Target, an HPr family phosphocarrier protein from *Roseburia porci*: MPTGIYLIRSEKRKVRWVSMYIRLDSVEKVKEFVNNIQSCEGEIDLISGRYEVDGKSLLGVFSLDLTKPIEVRVQKDDMTGQLEQMLCRYST

Starting nanobody, numbered sequentially along the chain: EVQLVESGGGTVQPGGSLRLSCEVSGTTVGDAVLGWDRQAPGKQRELVATIAMFDRLYYADSVKGRFAISRDKDKNTVYLEMNNLKPEDTAVYYCDVITESPRTGRWRESWGQGTQVTVSS

In silico complex, binder last:
């Protein structure tokens, strides 16, 4: 019996993403940020130096050096107006 | 269940020193974000010091250079060394811990009962 292998073989689409920089320079901002994005659909990645962490993980965010700017990376289709407005509150 | 028990508070003259201790059970101090908050009468609770992953340290501007947070993994204990104390440091000090479910990513914060620090001439 033929399997679904050839039915699932498709070209991967290039994922488009947007990024912006934020500063989470207090523990309270980290708690607020993570709490605000917990319910968002899609991945929200934070990058600082060589570290890339799940923005929805509080302990993950606390592994970053919070004294430095943090790059937020989100797929373009997940960047809603509400999410963008919220992220701009932390922008540098 | 996470439990935190603070001790080491007391009354001291301005310029004096105290060392607060927080015994933690129900989690390990090496795998969590830990800190000290304080609340003075009639004021909002204020974050004082945090020790995070990779021993990253964060302090409120009002205590920077005077207070030092540390942890002892063998005793599962968090410390706050307080030096050059000022009347403005008078408050109930709470140890806190932030833990996170590895399955869900949800976080929670727990506090102890607090220990009183009084700085008066």
């Amino acid at each position: 019996m033929p399997t679904g292998i050839y039915l699932i073989r498709s070209e991967k689409r290039k994922v488009r993403w947007v990024s912006m920089y934020i500063r989470l320079d207090s523990v309270e901002k980290v708690k607020e940020f993570v709490n605000n994005i917990q319910s968002c659909e899609g991945e929200i990645d934070l990058i600082s130096g060589r570290y890339e962490v799940d923005g929805k993980s509080l302990l993950g965010v606390f592994s970053l050096d919070l004294t430095k700017p943090i790059e937020v990376r989100v797929q373009k289709d997940d960047m809603t107006g509400q999410l963008e407005q919220m992220l701009c509150r932390y922008s540098t | 269940e996470v439990q935190l028990v603070e001790s080491g508070g007391g009354t001291v003259q301005p310029g004096g020193s105290l060392r607060l201790s927080c015994e933690v059970s129900g989690t390990t101090v090496g795998d969590a974000v830990l800190g000290w908050d304080r609340q003075a009468p009639g004021k909002q609770r204020e974050l004082v010091a945090t020790i995070a992953m990779f021993d990253r340290l964060y302090y409120a501007d009002s205590v920077k250079g005077r207070f030092a947070i540390s942890r002892d993994k063998d005793k599962n204990t968090v410390y706050l060394e307080m030096n050059n104390l000022k009347p403005e440091d008078t408050a109930v000090y709470y140890c806190d811990v932030i833990t996170e479910s590895p399955r869900t990513g949800r976080w929670r914060e727990s506090w102890g009962q607090g220990t009183q620090v009084t700085v008066s001439s």

All structures and binding outcomes here come from computational prediction, and none has been measured in an experiment.

## Trial 1: position 56

With lysine in place of Arg56, in the binder's CDR2, predicted binding is weaker. Arginine hydrogen-bonds to the backbone of target Ser63 and Leu64 and lies against both residues and Asp65. Lysine still touches Leu64 and Asp65 but loses those bonds, and binder Tyr58 loses its bond to the target's Leu66 backbone. Positive charge alone seems unable to replace arginine's broad, hydrogen-donating guanidinium group. The starting design remains the baseline.

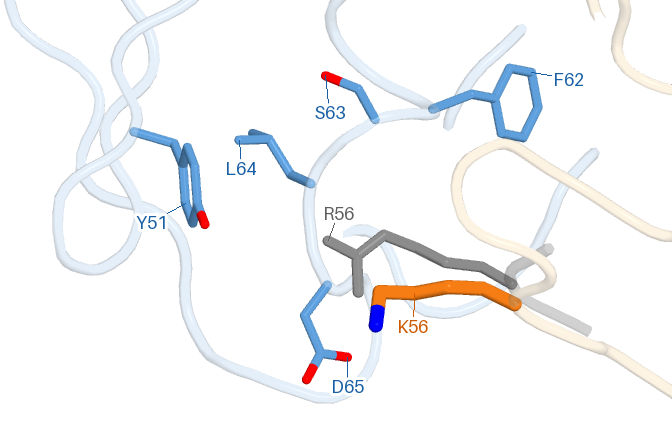
Lysine (new side chain, orange) in place of Arg56 (old side chain, gray), with target residues including Ser63, Leu64 and Asp65 in blue. The close-ups each come from a single predicted structure, whose polar contacts are dashed; the text goes by what most predictions agree on, which may be fewer bonds.

## Trial 2: position 56

Glutamate in place of Arg56 is predicted to be strongly deleterious. No reliable bound arrangement emerges, so the new contacts cannot be read. A carboxylate cannot donate hydrogen bonds to backbone carbonyls, and it may also be repelled by target Asp65. Arg56 stays.

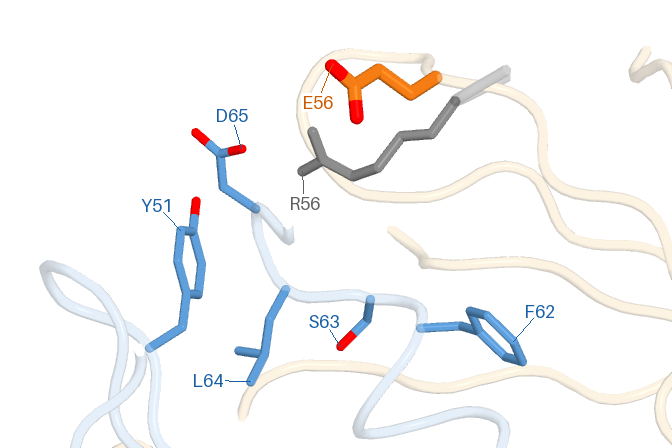
Glutamate in place of Arg56, with target Ser63, Leu64 and Asp65.

## Trial 3: position 106

Serine in place of Arg106, in CDR3, leaves predicted binding essentially unchanged. Neither side chain keeps a consistent contact with the target, which may be why the loss of length and charge matters so little. The edit is not kept.

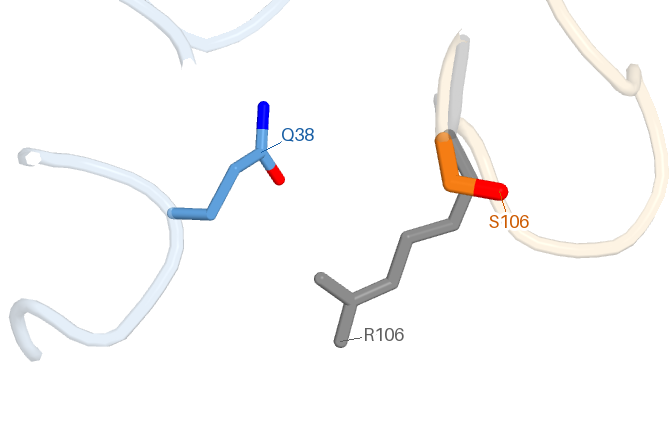
Serine in place of Arg106, with target Gln38.

## Trial 4: position 54

Tyrosine in place of Phe54, in CDR2, is predicted to be neutral. Phenylalanine rests on target Ser63, and tyrosine keeps that contact while also reaching target Tyr51. The added contact brings no clear gain, and the baseline stands.

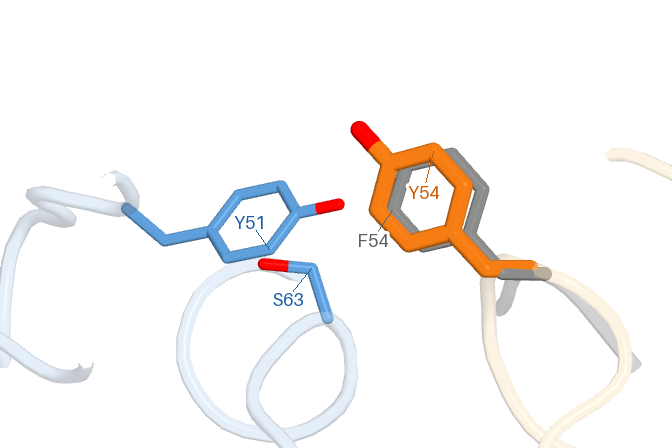
Tyrosine in place of Phe54, with target Tyr51 and Ser63.

## Trial 5: positions 34 and 108

Alanine in place of Leu34 in CDR1, together with threonine in place of Arg108 in CDR3, makes little difference to predicted binding. Both positions lack lasting target contacts before and after, consistent with their side chains lying outside the interface. Neither edit is carried forward.

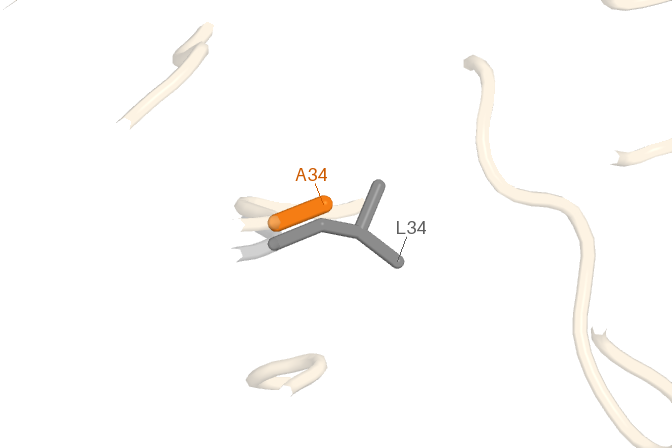
Alanine in place of Leu34, with no target residue near enough to draw.

## Trial 6: positions 28 and 54

With serine in place of Thr28 in CDR1 and arginine in place of Phe54 in CDR2, predicted binding is improved. Position 28 does not engage the target in either form. At 54, the phenylalanine's contact with target Ser63 gives way to arginine lying against target Tyr51, while binder Val33 loses touch with target Leu59.

Arginine can pair favorably with an aromatic ring, a possible source of the gain, but the two edits are not tested separately. Both enter the baseline.

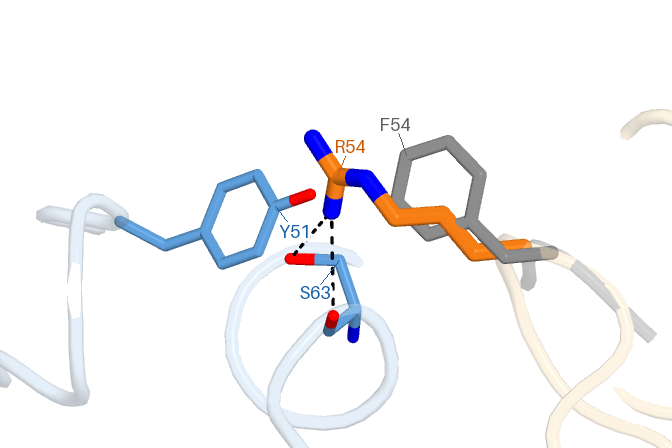
Arginine in place of Phe54, with target Tyr51 and Ser63.

## Trial 7: position 56

Predicted binding is reduced with glutamine in place of Arg56. The amide hydrogen-bonds to the target backbone from Phe62 through Asp65, but arginine's packing against Ser63, Leu64 and Asp65 is gone. Backbone bonds alone appear insufficient: lysine keeps some of the packing, glutamine offers the bonding, and arginine supplies both. The edit is dropped.

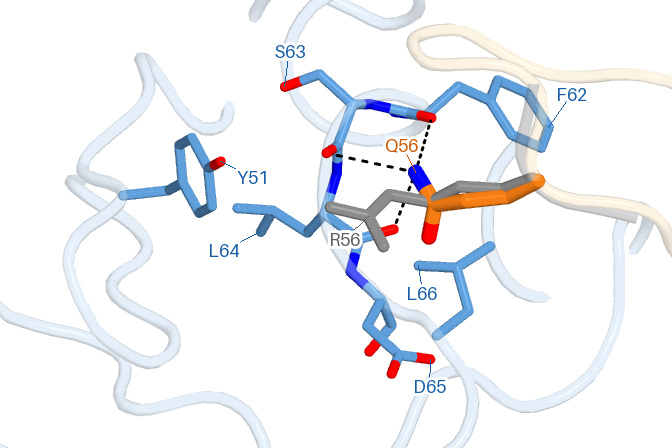
Glutamine in place of Arg56, with target Phe62, Ser63, Leu64 and Asp65.

## Trial 8: position 98

Tyrosine in place of Ile98, in CDR3, is predicted to be deleterious. Isoleucine sits against target Leu58, and tyrosine keeps this contact and extends to target Lys31. Binder Glu100 gains a bond to the target's Leu59 backbone, but binder Arg56 no longer rests on Ser63. The larger ring may shift the binder slightly, though the contacts give no clear cause. Ile98 is retained.

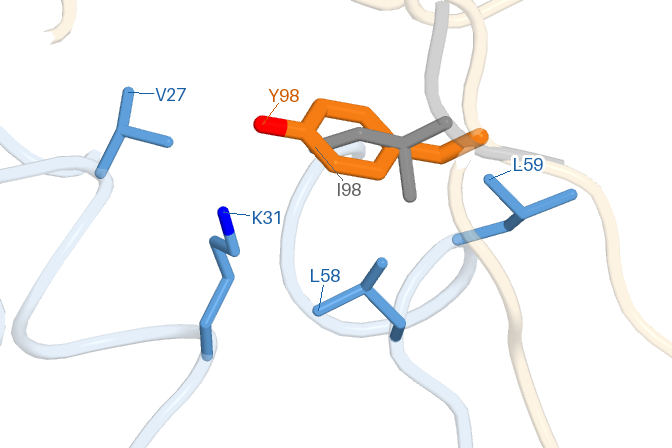
Tyrosine in place of Ile98, with target Lys31 and Leu58.

## Trial 9: position 52

Isoleucine in place of Ala52, in CDR2, gives much weaker predicted binding. Alanine's methyl group meets target Phe62, and isoleucine touches both Phe62 and Leu66. Other contacts suffer: binder Arg56 comes away from target Ser63, binder Tyr58 loses its bond to the target's Leu64 backbone, and binder Trp107 loses its bond to target Asn35. Losses so widely spread suggest that the extra bulk wedges the surfaces apart. The baseline keeps alanine.

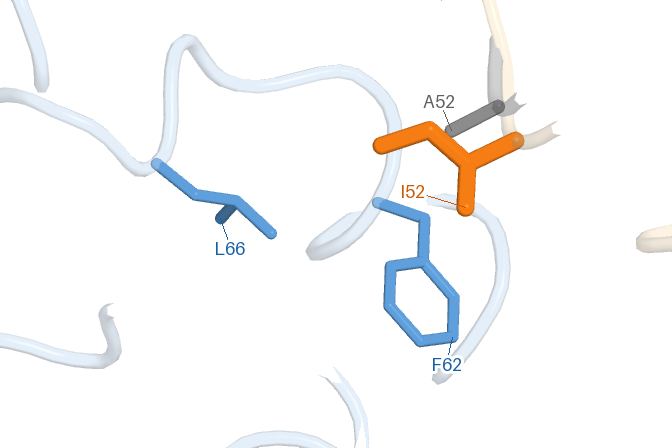
Isoleucine in place of Ala52, with target Phe62 and Leu66.

## Trial 10: position 100

With lysine in place of Glu100, in CDR3, predicted binding falls sharply. Glutamate hydrogen-bonds to target Ser57 and the Leu58 backbone, and lies against Ser57 and Leu59. The lysine variant has no convincing placement on the target.

Target Leu58 begins a helix, where exposed backbone NH groups suit a negatively charged acceptor. Lysine cannot accept those bonds, which probably accounts for the loss. Glu100 stays.

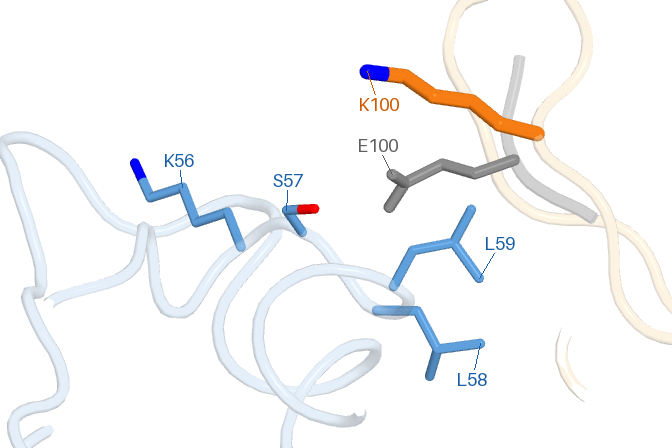
Lysine in place of Glu100, overlaid on the earlier design's pose, with target Ser57, Leu58 and Leu59.

## Trial 11: position 52

Methionine in place of Ala52 is predicted to be highly deleterious. Whereas alanine sits against target Phe62, the methionine variant yields no trustworthy complex. Both a branched side chain and a flexible, unbranched one now fare poorly here, suggesting a simple lack of room. The baseline is unchanged.

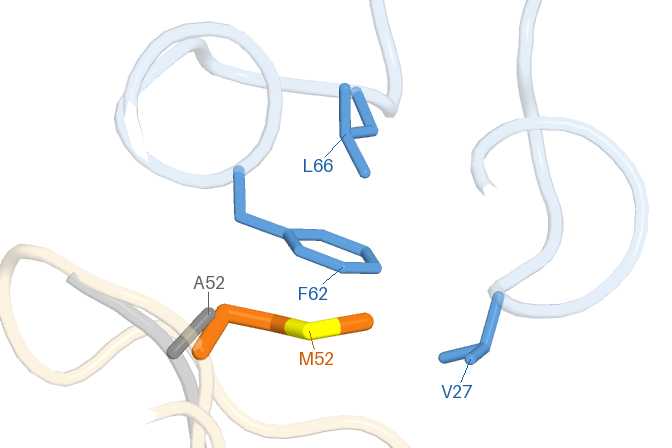
Methionine in place of Ala52, with target Val27, Phe62 and Leu66.

## Trial 12: position 56

Predicted binding is greatly reduced with alanine in place of Arg56. The backbone bonds and the packing along target Ser63 to Asp65 all disappear. Alanine is apparently too short to reach this stretch, and it fares worse than the longer lysine and glutamine, which each keep some hold. The edit is discarded.

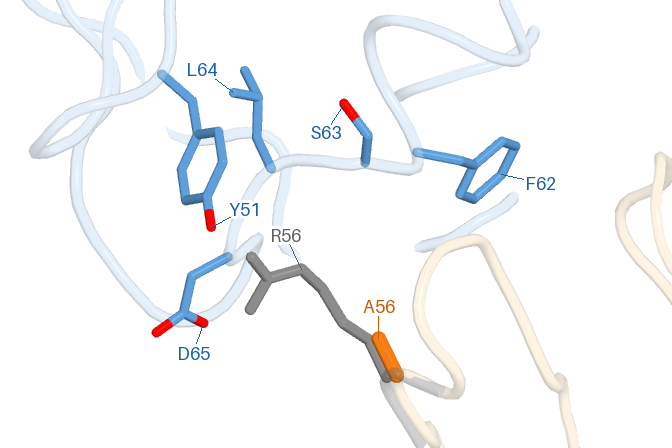
Alanine in place of Arg56, with target Ser63, Leu64 and Asp65.

## Trial 13: positions 58 and 106

Tryptophan in place of Tyr58 in CDR2, combined with leucine in place of Arg106 in CDR3, makes predicted binding far weaker. Tyrosine hydrogen-bonds to the backbone of target Leu64 and Leu66 and rests on Leu66. Tryptophan only grazes target Asp25, and binder Arg56 loses its own bond to Leu64.

Position 106 stays clear of the target and tolerated serine earlier. The bulkier ring at 58, which lacks tyrosine's hydroxyl, is thus the likelier cause, though it is not tested alone. Neither edit is kept.

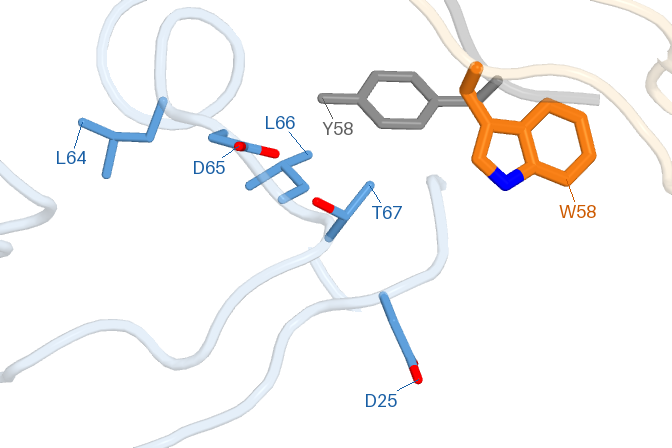
Tryptophan in place of Tyr58, with target Asp25, Leu64 and Leu66.

## Trial 14: position 105

Leucine in place of Gly105, in CDR3, is predicted to be beneficial. Glycine only brushes target Gln38 and Lys56. Leucine settles against Lys56 and Ser57, and its backbone hydrogen-bonds to Gln38. Farther away, binder Tyr58 gains contact with target Thr67.

The new side chain seems to fill open space beside the hydrocarbon part of the lysine, and replacing glycine may also steady the loop. Leu105 joins the baseline.

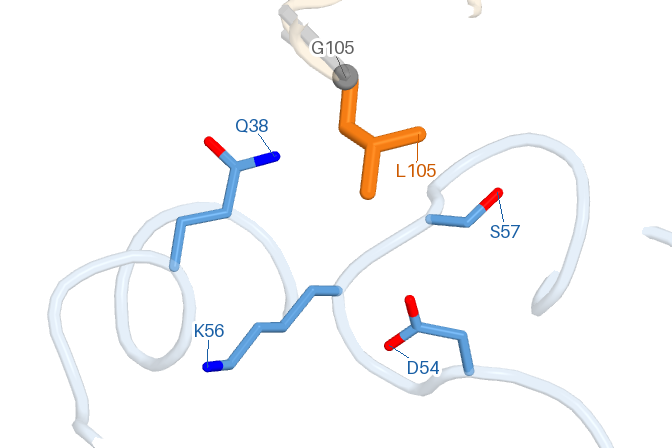
Leucine in place of Gly105, with target Gln38, Lys56 and Ser57.

## Trial 15: position 33

With serine in place of Val33, in CDR1, predicted binding is much weaker. Valine presses against target Phe62, whereas serine makes only glancing contact with it and Leu59. Binder Met53 also loses Phe62 and Ser63, and binder Arg56 loses its bond to Leu64.

New contacts, from binder Tyr58 to the Phe62 backbone and from binder Ile98 to Leu59, do not compensate. A small polar residue probably leaves the hydrophobic cluster around Phe62 poorly filled. Val33 stays.

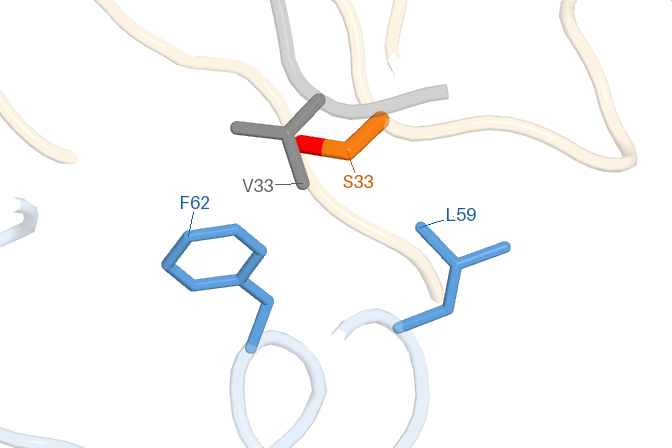
Serine in place of Val33, with target Leu59 and Phe62.

## Trial 16: positions 53 and 56

Tyrosine in place of Met53 and serine in place of Arg56, both in CDR2, are together predicted to be strongly deleterious. Methionine spans target Leu59, Phe62 and Ser63, while tyrosine keeps only Ser63. Serine retains none of arginine's contacts. Binder Arg54 gains a bond to the target's Ser63 backbone, but binder Tyr58 loses its Leu66 bond and its contact with Thr67.

Shortening residue 56 to alanine was already very costly, so the tyrosine's share of this loss is unknown. The pair is set aside.

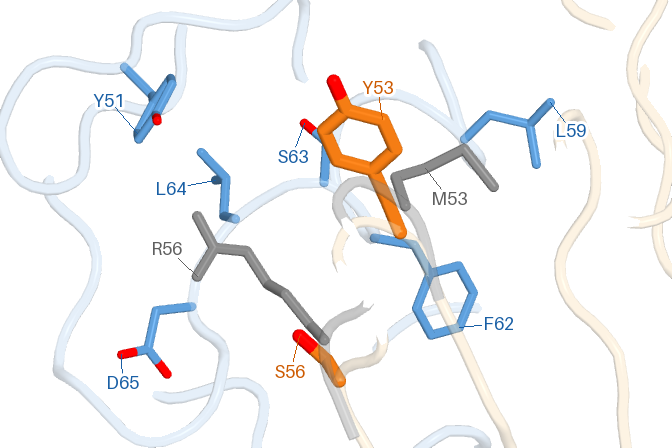
Serine in place of Arg56 and tyrosine in place of Met53, with target Leu59, Phe62, Ser63, Leu64 and Asp65.

## Trial 17: position 30

Predicted binding is stronger with leucine in place of Gly30, in CDR1. Neither residue holds a contact with the target, so the interface does not explain the gain. An effect on the loop's shape or flexibility is possible but unconfirmed. Leu30 is carried forward.

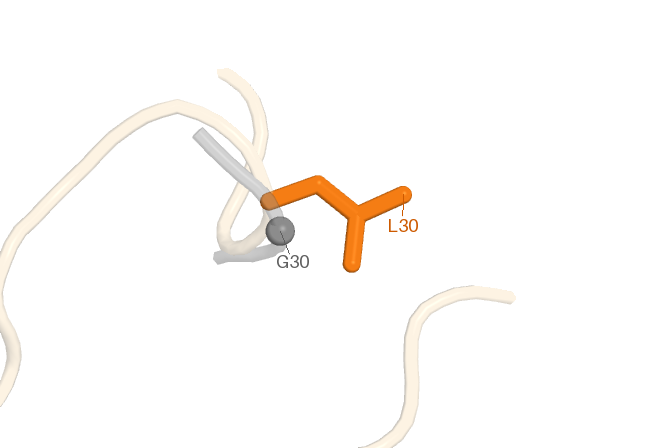
Leucine in place of Gly30, with no target residue within drawing range.

## Trial 18: position 58

Glycine in place of Tyr58 reduces predicted binding. Removing the side chain removes its bonds to the backbone of target Leu64 and Leu66, along with its packing on Leu66. The loss is smaller than in the tryptophan-containing variant, hinting that a gap may be easier to bear than an ill-fitting ring, although that variant had a second edit and a different baseline. Tyr58 is retained.

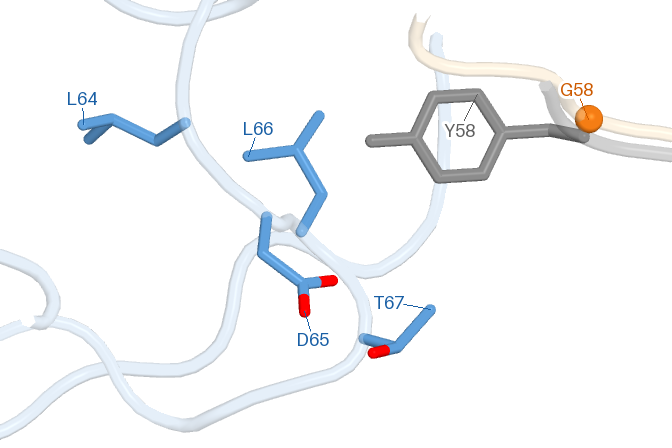
Glycine in place of Tyr58, with target Leu64, Asp65, Leu66 and Thr67.

## Trial 19: positions 54 and 58

With serine in place of Arg54 and histidine in place of Tyr58, both in CDR2, predicted binding is severely reduced. In the baseline, Arg54 hydrogen-bonds to target Tyr51 and lies against it and Ser63, while Tyr58 holds the Leu64 and Leu66 backbone. The variant has no dependable binding arrangement. Both replacements are shorter and may fail to reach those partners, but their effects cannot be separated. Neither is adopted.

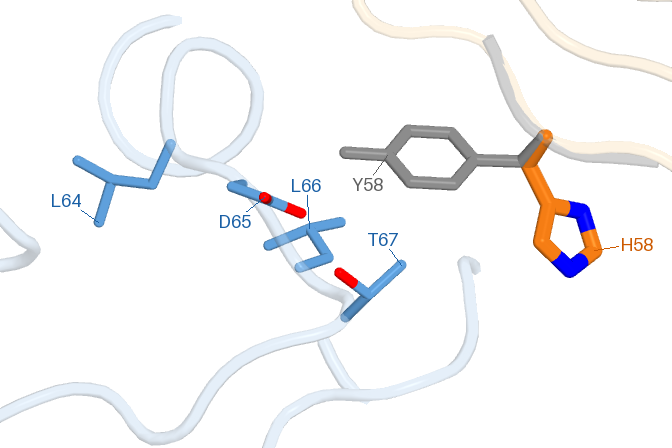
Histidine in place of Tyr58, overlaid on the earlier design's pose, with target Leu64, Asp65, Leu66 and Thr67.

## The resulting design

The best design is the baseline set in trial 17, carrying Ser28, Leu30, Arg54 and Leu105. Its predicted binding is far stronger than the starting design's, and its interface is modelled with confidence.

Final sequence: EVQLVESGGGTVQPGGSLRLSCEVSGTSVLDAVLGWDRQAPGKQRELVATIAMRDRLYYADSVKGRFAISRDKDKNTVYLEMNNLKPEDTAVYYCDVITESPRTLRWRESWGQGTQVTVSS

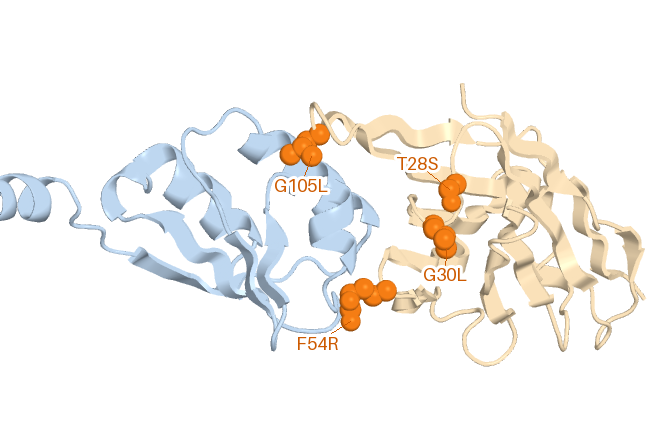
The whole final complex, with the target in pale blue, the binder in pale orange and the side chains that differ from the start as orange spheres.

## What the predictions favor

Around target Phe62, the predictions favor a close hydrophobic fit, with valine at binder position 33 and a small alanine at 52. Binder Met53 also covers this patch, though it is never changed alone.

Along target Ser63 to Leu66, they favor side chains that both pack and hydrogen-bond to the backbone: arginine at binder position 56 and tyrosine at 58. Binder Arg54 suits nearby target Tyr51, although its benefit is seen only together with Ser28.

At target Ser57 to Leu59, the preferred binder residues are an acidic hydrogen-bond acceptor, Glu100, and a compact aliphatic Ile98. Leucine at binder position 105 extends the interface to target Lys56 and Gln38, and leucine at 30 is favored without any direct contact.

Other contacts go untested. Binder framework residue Leu47 and CDR2 residue Thr50 rest on target Val27, binder Trp107 lies across target Lys31, Asn35 and Leu58, and binder Glu109 forms a salt bridge with Lys31.

The predictions argue against added bulk at binder positions 52 and 98, a small polar residue at 33, charge reversal at 56 or 100, and shortening 56 or 58. They favor a new contact only when the existing hold on the target's Phe62 and neighboring backbone survives.